Client: This site has a tryptophan on a strand, next to a leucine-bearing loop. What protein is it, and what are we starting with?

Consultant: It is a DUF3108 domain-containing protein from Bacteroidales, possibly a single domain of it. Every structure and binding change here is a computer prediction, with nothing measured.

Client: Here is the target: MNYDIYFKWGLLMSRAGEASLSFGKATYQGQSASRYRLLFRTVKLFESVYRMRDTMDCYYAPDYSLLFSSKHTHENHYHLMDELTFSYPDRRTSIRSHRYTPTETKIDTTLIVRSGCTFDMLGATFFLRTLDRKKLKTGDAFPMTVAIGKDLVKISCRYQGQAVVERGNIKYRTLHFSVDIYDKAFTQTKAAAELWIGDDDNFIPVKIRSKLKIGYAEVHYRNASGLKAPLHCRIETKR

And the starting 76-residue minibinder: MSKKREKKKEAAFELAMFIENYKELKKKMKKLKKMAKDGSDDEDFKDFLKEVMKYADDLIEMADDFIQFLKDNFLQ

Folding the sequences together gives this model.
């Protein structure tokens, strides 16, 4: 699945990058797994002023338990790895968070989560694919915990109802979710991100919008190959 | 170190955003001038002028925020 990334501020808009999202069968430490991979790169003027080549990977067991997550930040000449290794001793979630460069370790710690589902950033985005879309009701909330560095961040994905997303002459039937973020002091950032997921059996992201310090970023679906089923959420508007 | 890199990244992206939309404003101004010369329909000209004015206001606002960001993070 291929995406275009725009920065927006009011009427201002710039295409800042592109991303690809792929998923399939994989092997993790000799075990059957699924892998979700996100590749991101800057384009055009953004590439010239700040080159980005980021890779995120998530590995899931067949039962959807998260096994391993990594983010390779490659920005100009800077390289940083963020690794999360998941284990489930005694019905708890134990997460080794290991952040490093080629020359130093910045974080190496273990986070313990007593209860609830805990994800990395990419895994939280794909949790929604485990939902039964036919049972969703407006207002349904899905609390999650996301491990980022040394922190456990609480979020809530709330189903907002059906929406039509347009890109050029193409319309998509979607399921709209908002994402709220809570800090350690229970301070809330409402609608820090919004997701529009295609309303078909593919259940793929069609649009993502994220708040930034200045304006917002929008990720727009462009095309895909190897989809399991036809993209029935697409509504042709061409005459 | 990480905070300095993130500040440099944010500055670079805000600069790129400004440069690209400044070029776009120049294109809109050129189109507006052509519409005036070609005797475009008054309603179409008025609508496009309003669009260009709103676009310019947004660019100025973004630039003001960018200047403040630079002051807060690199000049003091």
């Amino acid at each position: 699945m291929n995406y275009d990334i725009y920065f927006k501020w009011g009427l201002l808009m710039s295409r800042a990058g592109e991303a690809s999202l792929s998923f399939g069968k994989a092997t993790y430490q000799g075990q059957s797994a699924s892998r979700y991979r996100l590749l991101f790169r800057t384009v055009k003027l953004f590439e010239s002023v700040y080159r980005m080549r980021d890779t995120m990977d998530c590995y899931y067991a067949p039962d959807y338990s998260l096994l391993f997550s990594s983010k390779h930040t490659h920005e100009n000449h800077y390289h940083l790895m963020d690794e999360l290794t998941f284990s489930y001793p005694d019905r708890r979630t134990s997460i080794r968070s290991h952040r490093y460069t080629p020359t130093e370790t910045k974080i190496d710690t273990t986070l313990i989560v007593r209860s609830g589902c805990t994800f990395d950033m990419l895994g939280a985005t794909f949790f929604l694919r485990t939902l039964d879309r036919k049972k969703l009701k407006t207002g349904d909330a899905f609390p999650m915990t996301v491990a980022i560095g040394k922190d456990l961040v609480k979020i809530s994905c709330r189903y907002q109802g059906q929406a039509v997303v347009e890109r050029g002459n193409i319309k998509y039937r979607t399921l709209h979710f908002s994402v709220d973020i809570y800090d350690k002091a229970f301070t809330q950032t409402k609608a820090a991100a919004e997701l529009w997921i295609g309303d078909d059996d593919n259940f793929i992201p069609v649009k993502i919008r994220s708040k930034l310090k200045i304006g917002y970023a929008e990720v727009h679906y462009r095309n895909a190959s190897g989809l399991k089923a036809p993209l029935h959420c697409r509504i042709e508007t061409k005459r | 170190m990480s905070k300095k890199r993130e500040k440099k990244k944010e500055a670079a992206f805000e600069l790129a955003m400004f440069i690209e939309n400044y070029k776009e404003l120049k294109k809109k101004m050129k189109k507006l001038k052509k519409m005036a010369k070609d005797g475009s329909d008054d309603e179409d000209f008025k609508d496009f002028l309003k669009e260009v004015m709103k676009y310019a206001d947004d660019l100025i606002e973004m630039a003001d925020d960018f200047i403040q960001f630079l002051k807060d993070n690199f000049l003091q």

How do they meet?

Consultant: The binder's first helix lies against the target's Phe7, Leu45, Phe46, Val49 and Tyr50, with salt bridges to Glu75 and Lys213. Its second helix covers that tryptophan, Trp9, and the target's Leu11 and Leu12.

Client: The first step swaps A12L, E20Q and N21F in the binder. What happens?

Consultant: Predicted affinity falls sharply, and no reliable pose emerges. The binder's Glu20 and Asn21 originally hydrogen-bond to the target's Ser14, and Asn21 also to the Met13 backbone. A phenylalanine side chain cannot make those bonds, a plausible cause, though three swaps share the result.

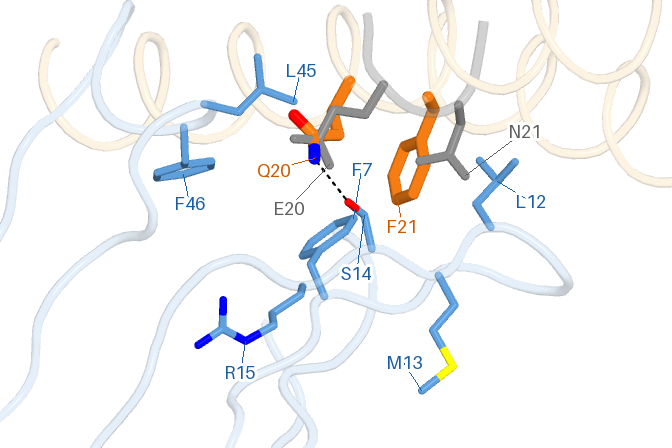
N21F and E20Q near the target's Met13, Ser14 and Phe46, with old side chains gray, new ones orange and target residues blue. These views use one predicted model apiece and draw its polar contacts as dashes; the text counts only contacts that most of the models share.

Client: What about K9R with E61S?

Consultant: Predicted affinity holds about level, so the incumbent, our best design so far, stays. Arginine keeps the lysine's salt bridge to the target's Glu75 and adds contact with Met52, while serine still touches Trp9. Elsewhere, the binder's Glu10 loses its bridge to the target's Lys213.

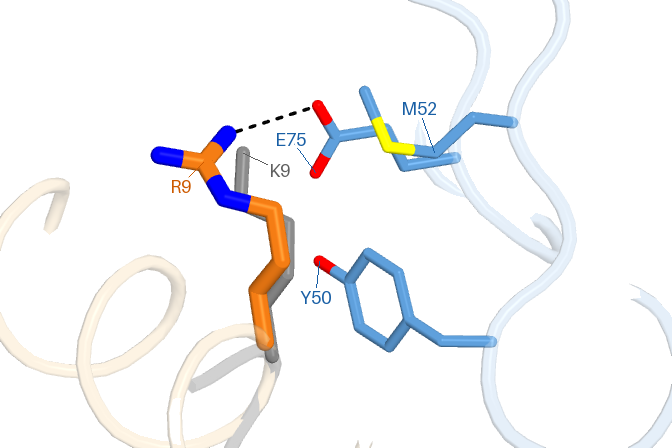
K9R beside the target's Tyr50, Met52 and Glu75.

Client: And F13I with E14D?

Consultant: That pair is expected to hurt badly, leaving no trustworthy pose. The binder's Phe13 nestles among the target's Phe7, Thr42, Phe46, Tyr50 and Met52, and Glu14 rests against Ile214. Both replacements are smaller, and isoleucine probably fills that aromatic hollow poorly.

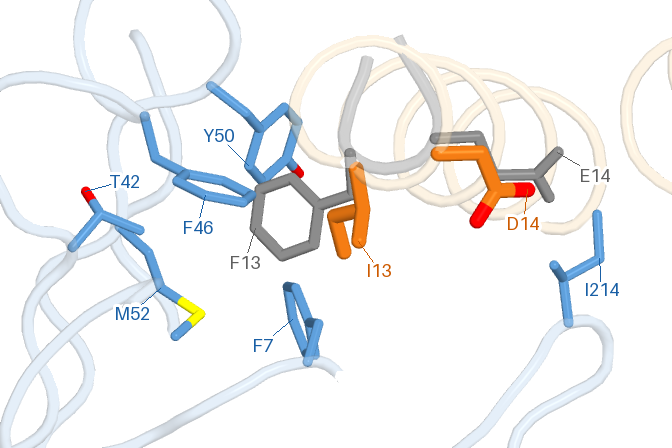
F13I and E14D with the target's Phe7, Phe46, Tyr50 and Ile214.

Client: How do R5A and E61H fare?

Consultant: Predicted affinity decreases steeply, and the binder cannot be placed with confidence. Alanine cannot reproduce the arginine's salt bridge to the target's Glu75 and is probably too short to reach Tyr78. Histidine's effect beside the target's Trp9 cannot be separated out.

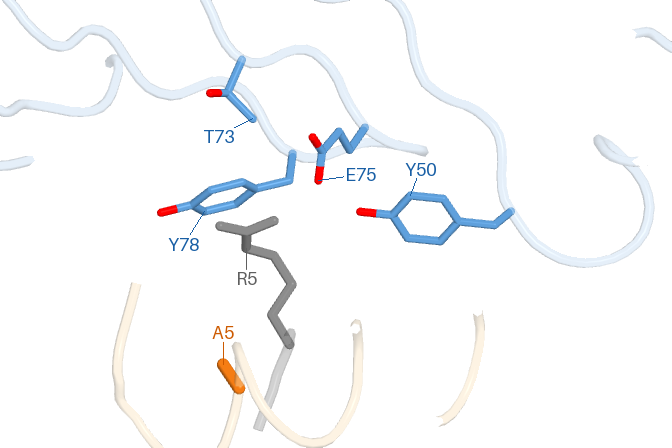
R5A near the target's Glu75 and Tyr78.

Client: Next, A16S, N21G and M62L?

Consultant: This is expected to be a much weaker binder, with no dependable pose. Serine brings a hydroxyl to where alanine meets the target's greasy Leu45 and Phe46, and glycine removes the asparagine's hydrogen-bonding side chain. Leucine also reshapes the contact with the target's Trp9, Leu12 and Ile214. Any of these could contribute.

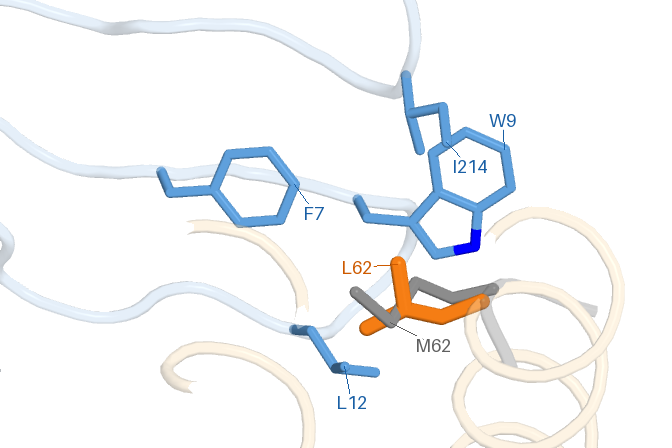
M62L among the target's Trp9, Leu12 and Ile214.

Client: Suppose we take E14G, E20Q and D65E.

Consultant: Predicted affinity falls. Glutamine keeps the hydrogen bond to the target's Ser14, and the new Glu65 gains one to Trp9, but glycine gives up the contact with Ile214. That loss, or glycine's tendency to loosen a helix, may outweigh the gain.

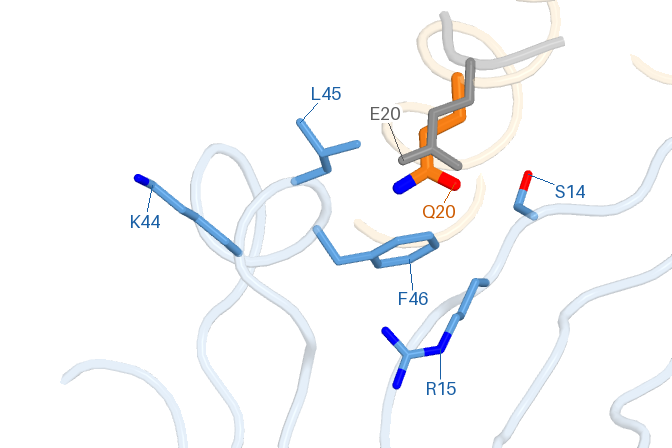
E20Q beside the target's Ser14, Leu45 and Phe46.

Client: What do R5S, Y55V and M62V do?

Consultant: They are predicted to diminish binding severely, and no convincing pose remains. Serine forfeits the charge that pairs with the target's Glu75. The valines are shorter than the residues covering the target's Trp9, Leu11 and Leu12, and less comfortable in a helix, so both helices may lose their grip.

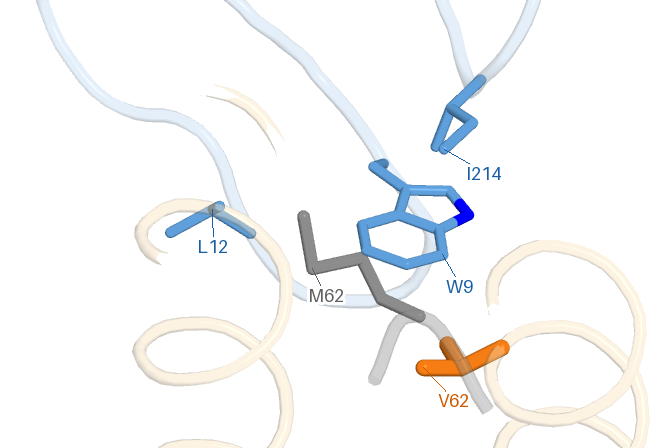
M62V with the target's Trp9, Leu12 and Ile214.

Client: And K9F, A16V and E51I?

Consultant: Expect them to hurt a great deal. Phenylalanine still touches the target's Tyr50 but loses the Glu75 salt bridge. Valine trades the target's Leu45 for Val49, and the binder's Phe13 slips from Thr42 and Met52, which suggests crowding. The binder's position 51 only grazes the target either way.

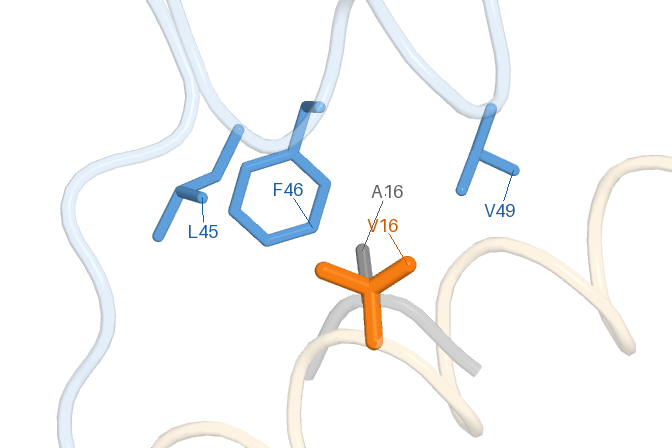
A16V against the target's Leu45, Phe46 and Val49.

Client: How about D58A, E61L and D65L?

Consultant: Predicted affinity decreases drastically, without a reliable pose. The binder's Asp58 hydrogen-bonds to the backbone of the target's Leu11, which alanine's side chain cannot do. Leucines might seem good company for the target's Trp9, but stripping three acids may remove the polar contacts that orient this helix.

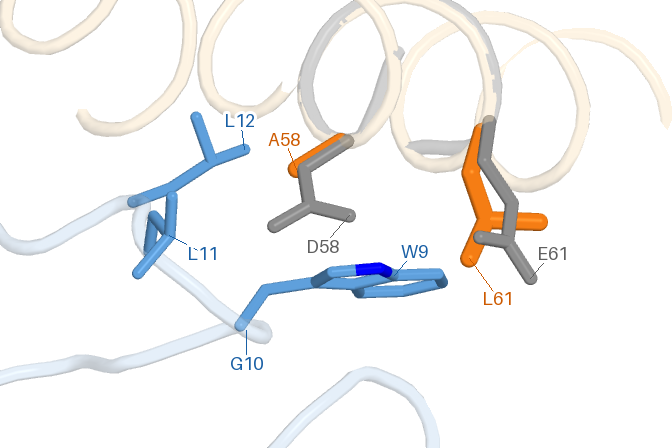
D58A and E61L, overlaid on the incumbent's pose, near the target's Trp9, Leu11 and Leu12.

Client: What comes of A12L, E20D and Y55F?

Consultant: Predicted affinity rises, and this becomes the incumbent. Leucine keeps the target's Val49 but leaves Tyr50. The shorter aspartate retains the Ser14 hydrogen bond while withdrawing from Leu45 and Phe46, perhaps sparing that greasy patch a charge. Phenylalanine covers the target's Leu11 and Leu12 as tyrosine does. No swap can be credited alone, though A12L is evidently tolerable here, unlike the combination in the first step.

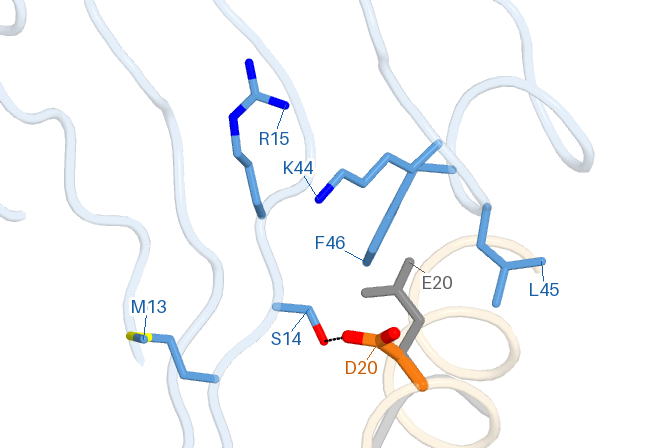
E20D near the target's Ser14, Leu45 and Phe46.

Client: On that design, what about E14Y, M17V and M62F?

Consultant: The trio is predicted to boost binding, and all three carry forward. Tyrosine takes over the contact with the target's Ile214. Valine keeps Phe7 and picks up Phe46, releasing the target's Lys8, Leu12 and Met13, while the binder's new Phe62 adds Phe7 to its contacts with Trp9 and Leu12. A smaller side chain on one helix may make room for a ring from the other.

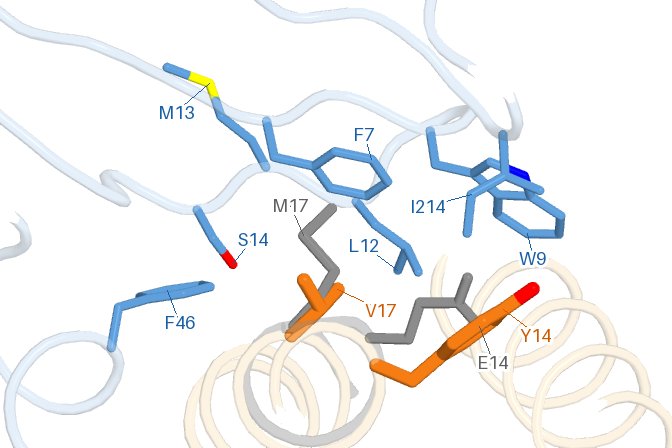
M17V and E14Y with the target's Phe7, Phe46 and Ile214.

Client: Then A63G and D65E?

Consultant: Predicted affinity increases, giving a new incumbent. The binder's position 63 has no lasting target contact before or after. Its Asp65 only brushes the target's Ile214, whereas the longer glutamate lies against both Trp9 and Ile214, and the binder's Tyr14 gains a hydrogen bond to the Ile214 backbone. Reach may matter, but D65E also appears in the weaker E14G combination, so it guarantees nothing.

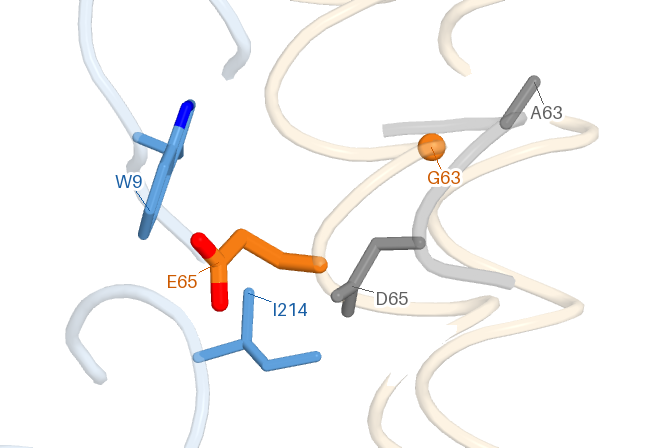
D65E and A63G, with the target's Trp9 and Ile214.

Client: What follows from R5I and Y14F?

Consultant: The result is expected to be a weaker binder. Isoleucine loses the arginine's hold on the target's Tyr50, Glu75 and Tyr78. Phenylalanine still touches Ile214 but lacks the hydroxyl that bonds to the backbone of the target's Lys213 and Ile214. Either polar loss could explain it.

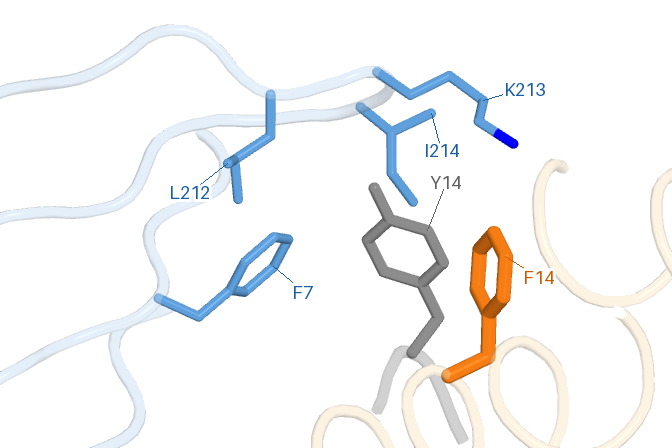
Y14F beside the target's Lys213 and Ile214.

Client: And F55K with E61I?

Consultant: Predicted affinity falls a long way. Lysine keeps the target's Leu11 but loses Leu12, and probably suits that oily loop less than a ring does. Isoleucine still touches the target's Trp9, so the contacts say little about its share.

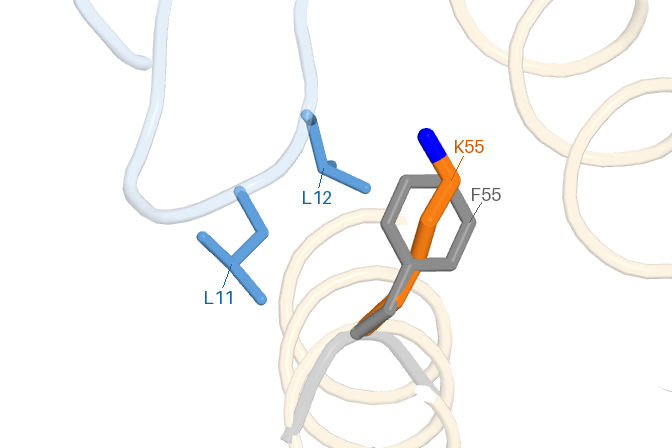
F55K at the target's Leu11 and Leu12.

Client: How does K9E, L12K and A16S turn out?

Consultant: It is expected to hurt considerably. Glutamate replaces a salt bridge with a like charge near the target's Glu75, a likely repulsion despite a new hydrogen bond to Asn76. Lysine brings charge against the target's Val49 and Tyr50, and serine keeps Phe46 but loses Leu45 and Val49.

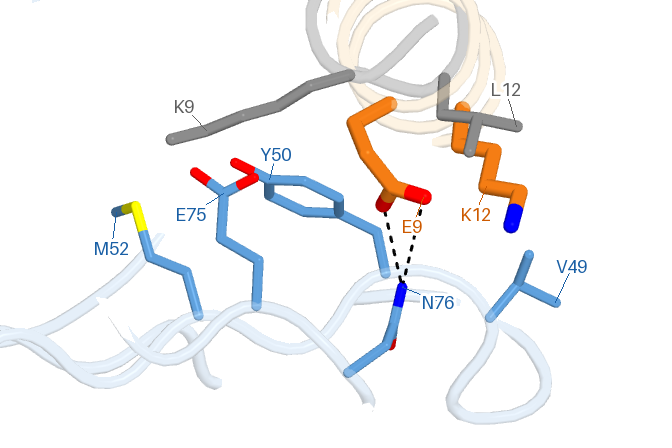
K9E and L12K near the target's Val49, Tyr50 and Glu75.

Client: What about K9R, E10L and E65D?

Consultant: Together they are predicted to diminish binding. Arginine preserves the bridge to the target's Glu75, though it loses Met52. Leucine abandons the Lys213 salt bridge, and aspartate no longer reaches Trp9. Since the earlier K9R variant holds level, the other two are likelier causes, although that variant also loses the Lys213 bridge.

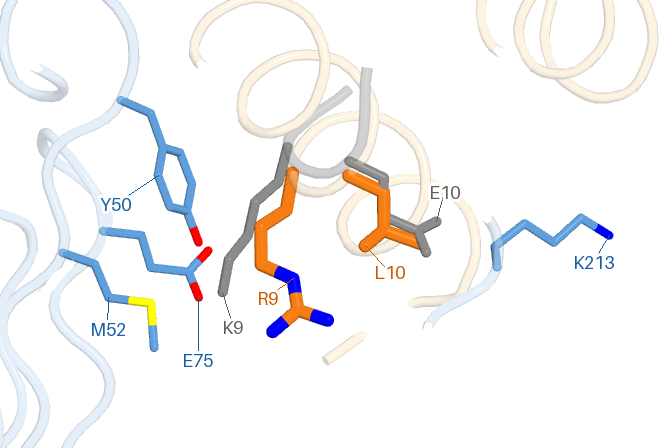
K9R and E10L with the target's Tyr50, Glu75 and Lys213.

Client: And D20E, E65Q and F66W?

Consultant: Predicted affinity decreases markedly. Glutamate keeps the bond to the target's Ser14 and extends to Leu45, while the binder's Ala16 and Ile19 lose Leu45 and its Glu10 loses the Lys213 bridge. Glutamine retains the target's Trp9 and Ile214, and tryptophan, like the phenylalanine it replaces, hardly meets Ile214. The first helix may be nudged aside, but these modest changes don't fully explain so large a drop.

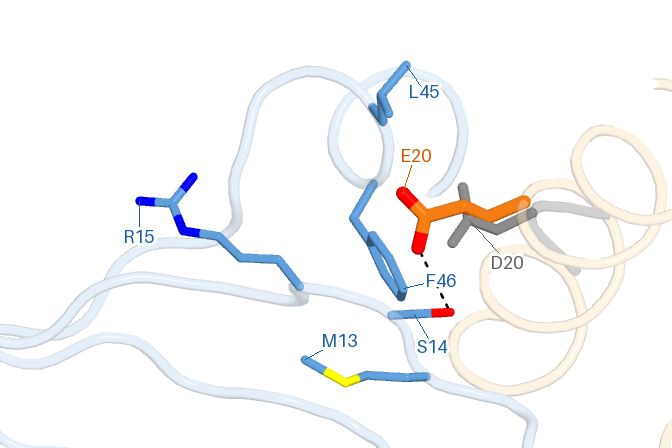
D20E near the target's Ser14, Leu45 and Phe46.

Client: Which design comes out best overall?

Consultant: The incumbent carrying A12L, E14Y, M17V, E20D, Y55F, M62F, A63G and D65E. It is expected to be a far stronger binder than the start, and its modelled interface is confident.

Its sequence is: MSKKREKKKEALFYLAVFIDNYKELKKKMKKLKKMAKDGSDDEDFKDFLKEVMKFADDLIEFGDEFIQFLKDNFLQ

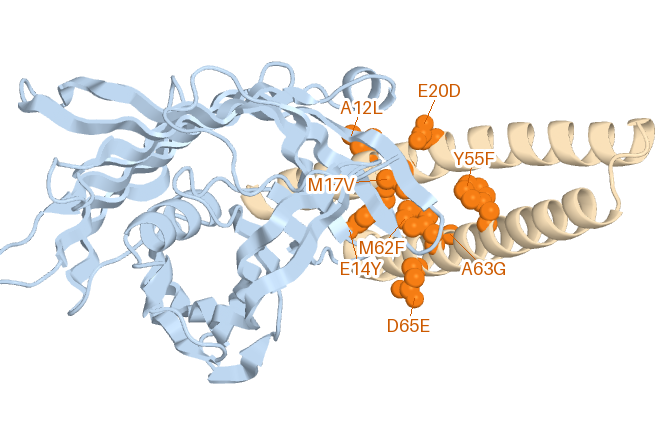
The whole final complex, with the target pale blue, the binder pale orange and side chains that differ from the start as orange spheres.

Client: So what does this target want from a binder?

Consultant: The predictions favor a hydrophobic center with a polar rim, though the swaps come in groups, so each preference is an inference. In the center, they favor aromatic rings at binder positions 13, 55 and 62, covering the target's Phe7, Phe46, Leu11 and Leu12, with compact Ala16 and Val17 and a nonpolar residue at 12.

Around the rim, they favor positive side chains at binder positions 5 and 9 for the target's Glu75, and perhaps an acid at 10 for Lys213. The binder's Tyr14, Asp20, Asn21 and Asp58 supply hydrogen bonds to the target's backbone or Ser14, and its Glu65 reaches Trp9 and Ile214.

They disfavor combinations that shrink the central rings, put lysine against the greasy patches, face Glu75 with an acid, or trade the rim's hydrogen bonds and salt bridges for plain hydrophobic bulk.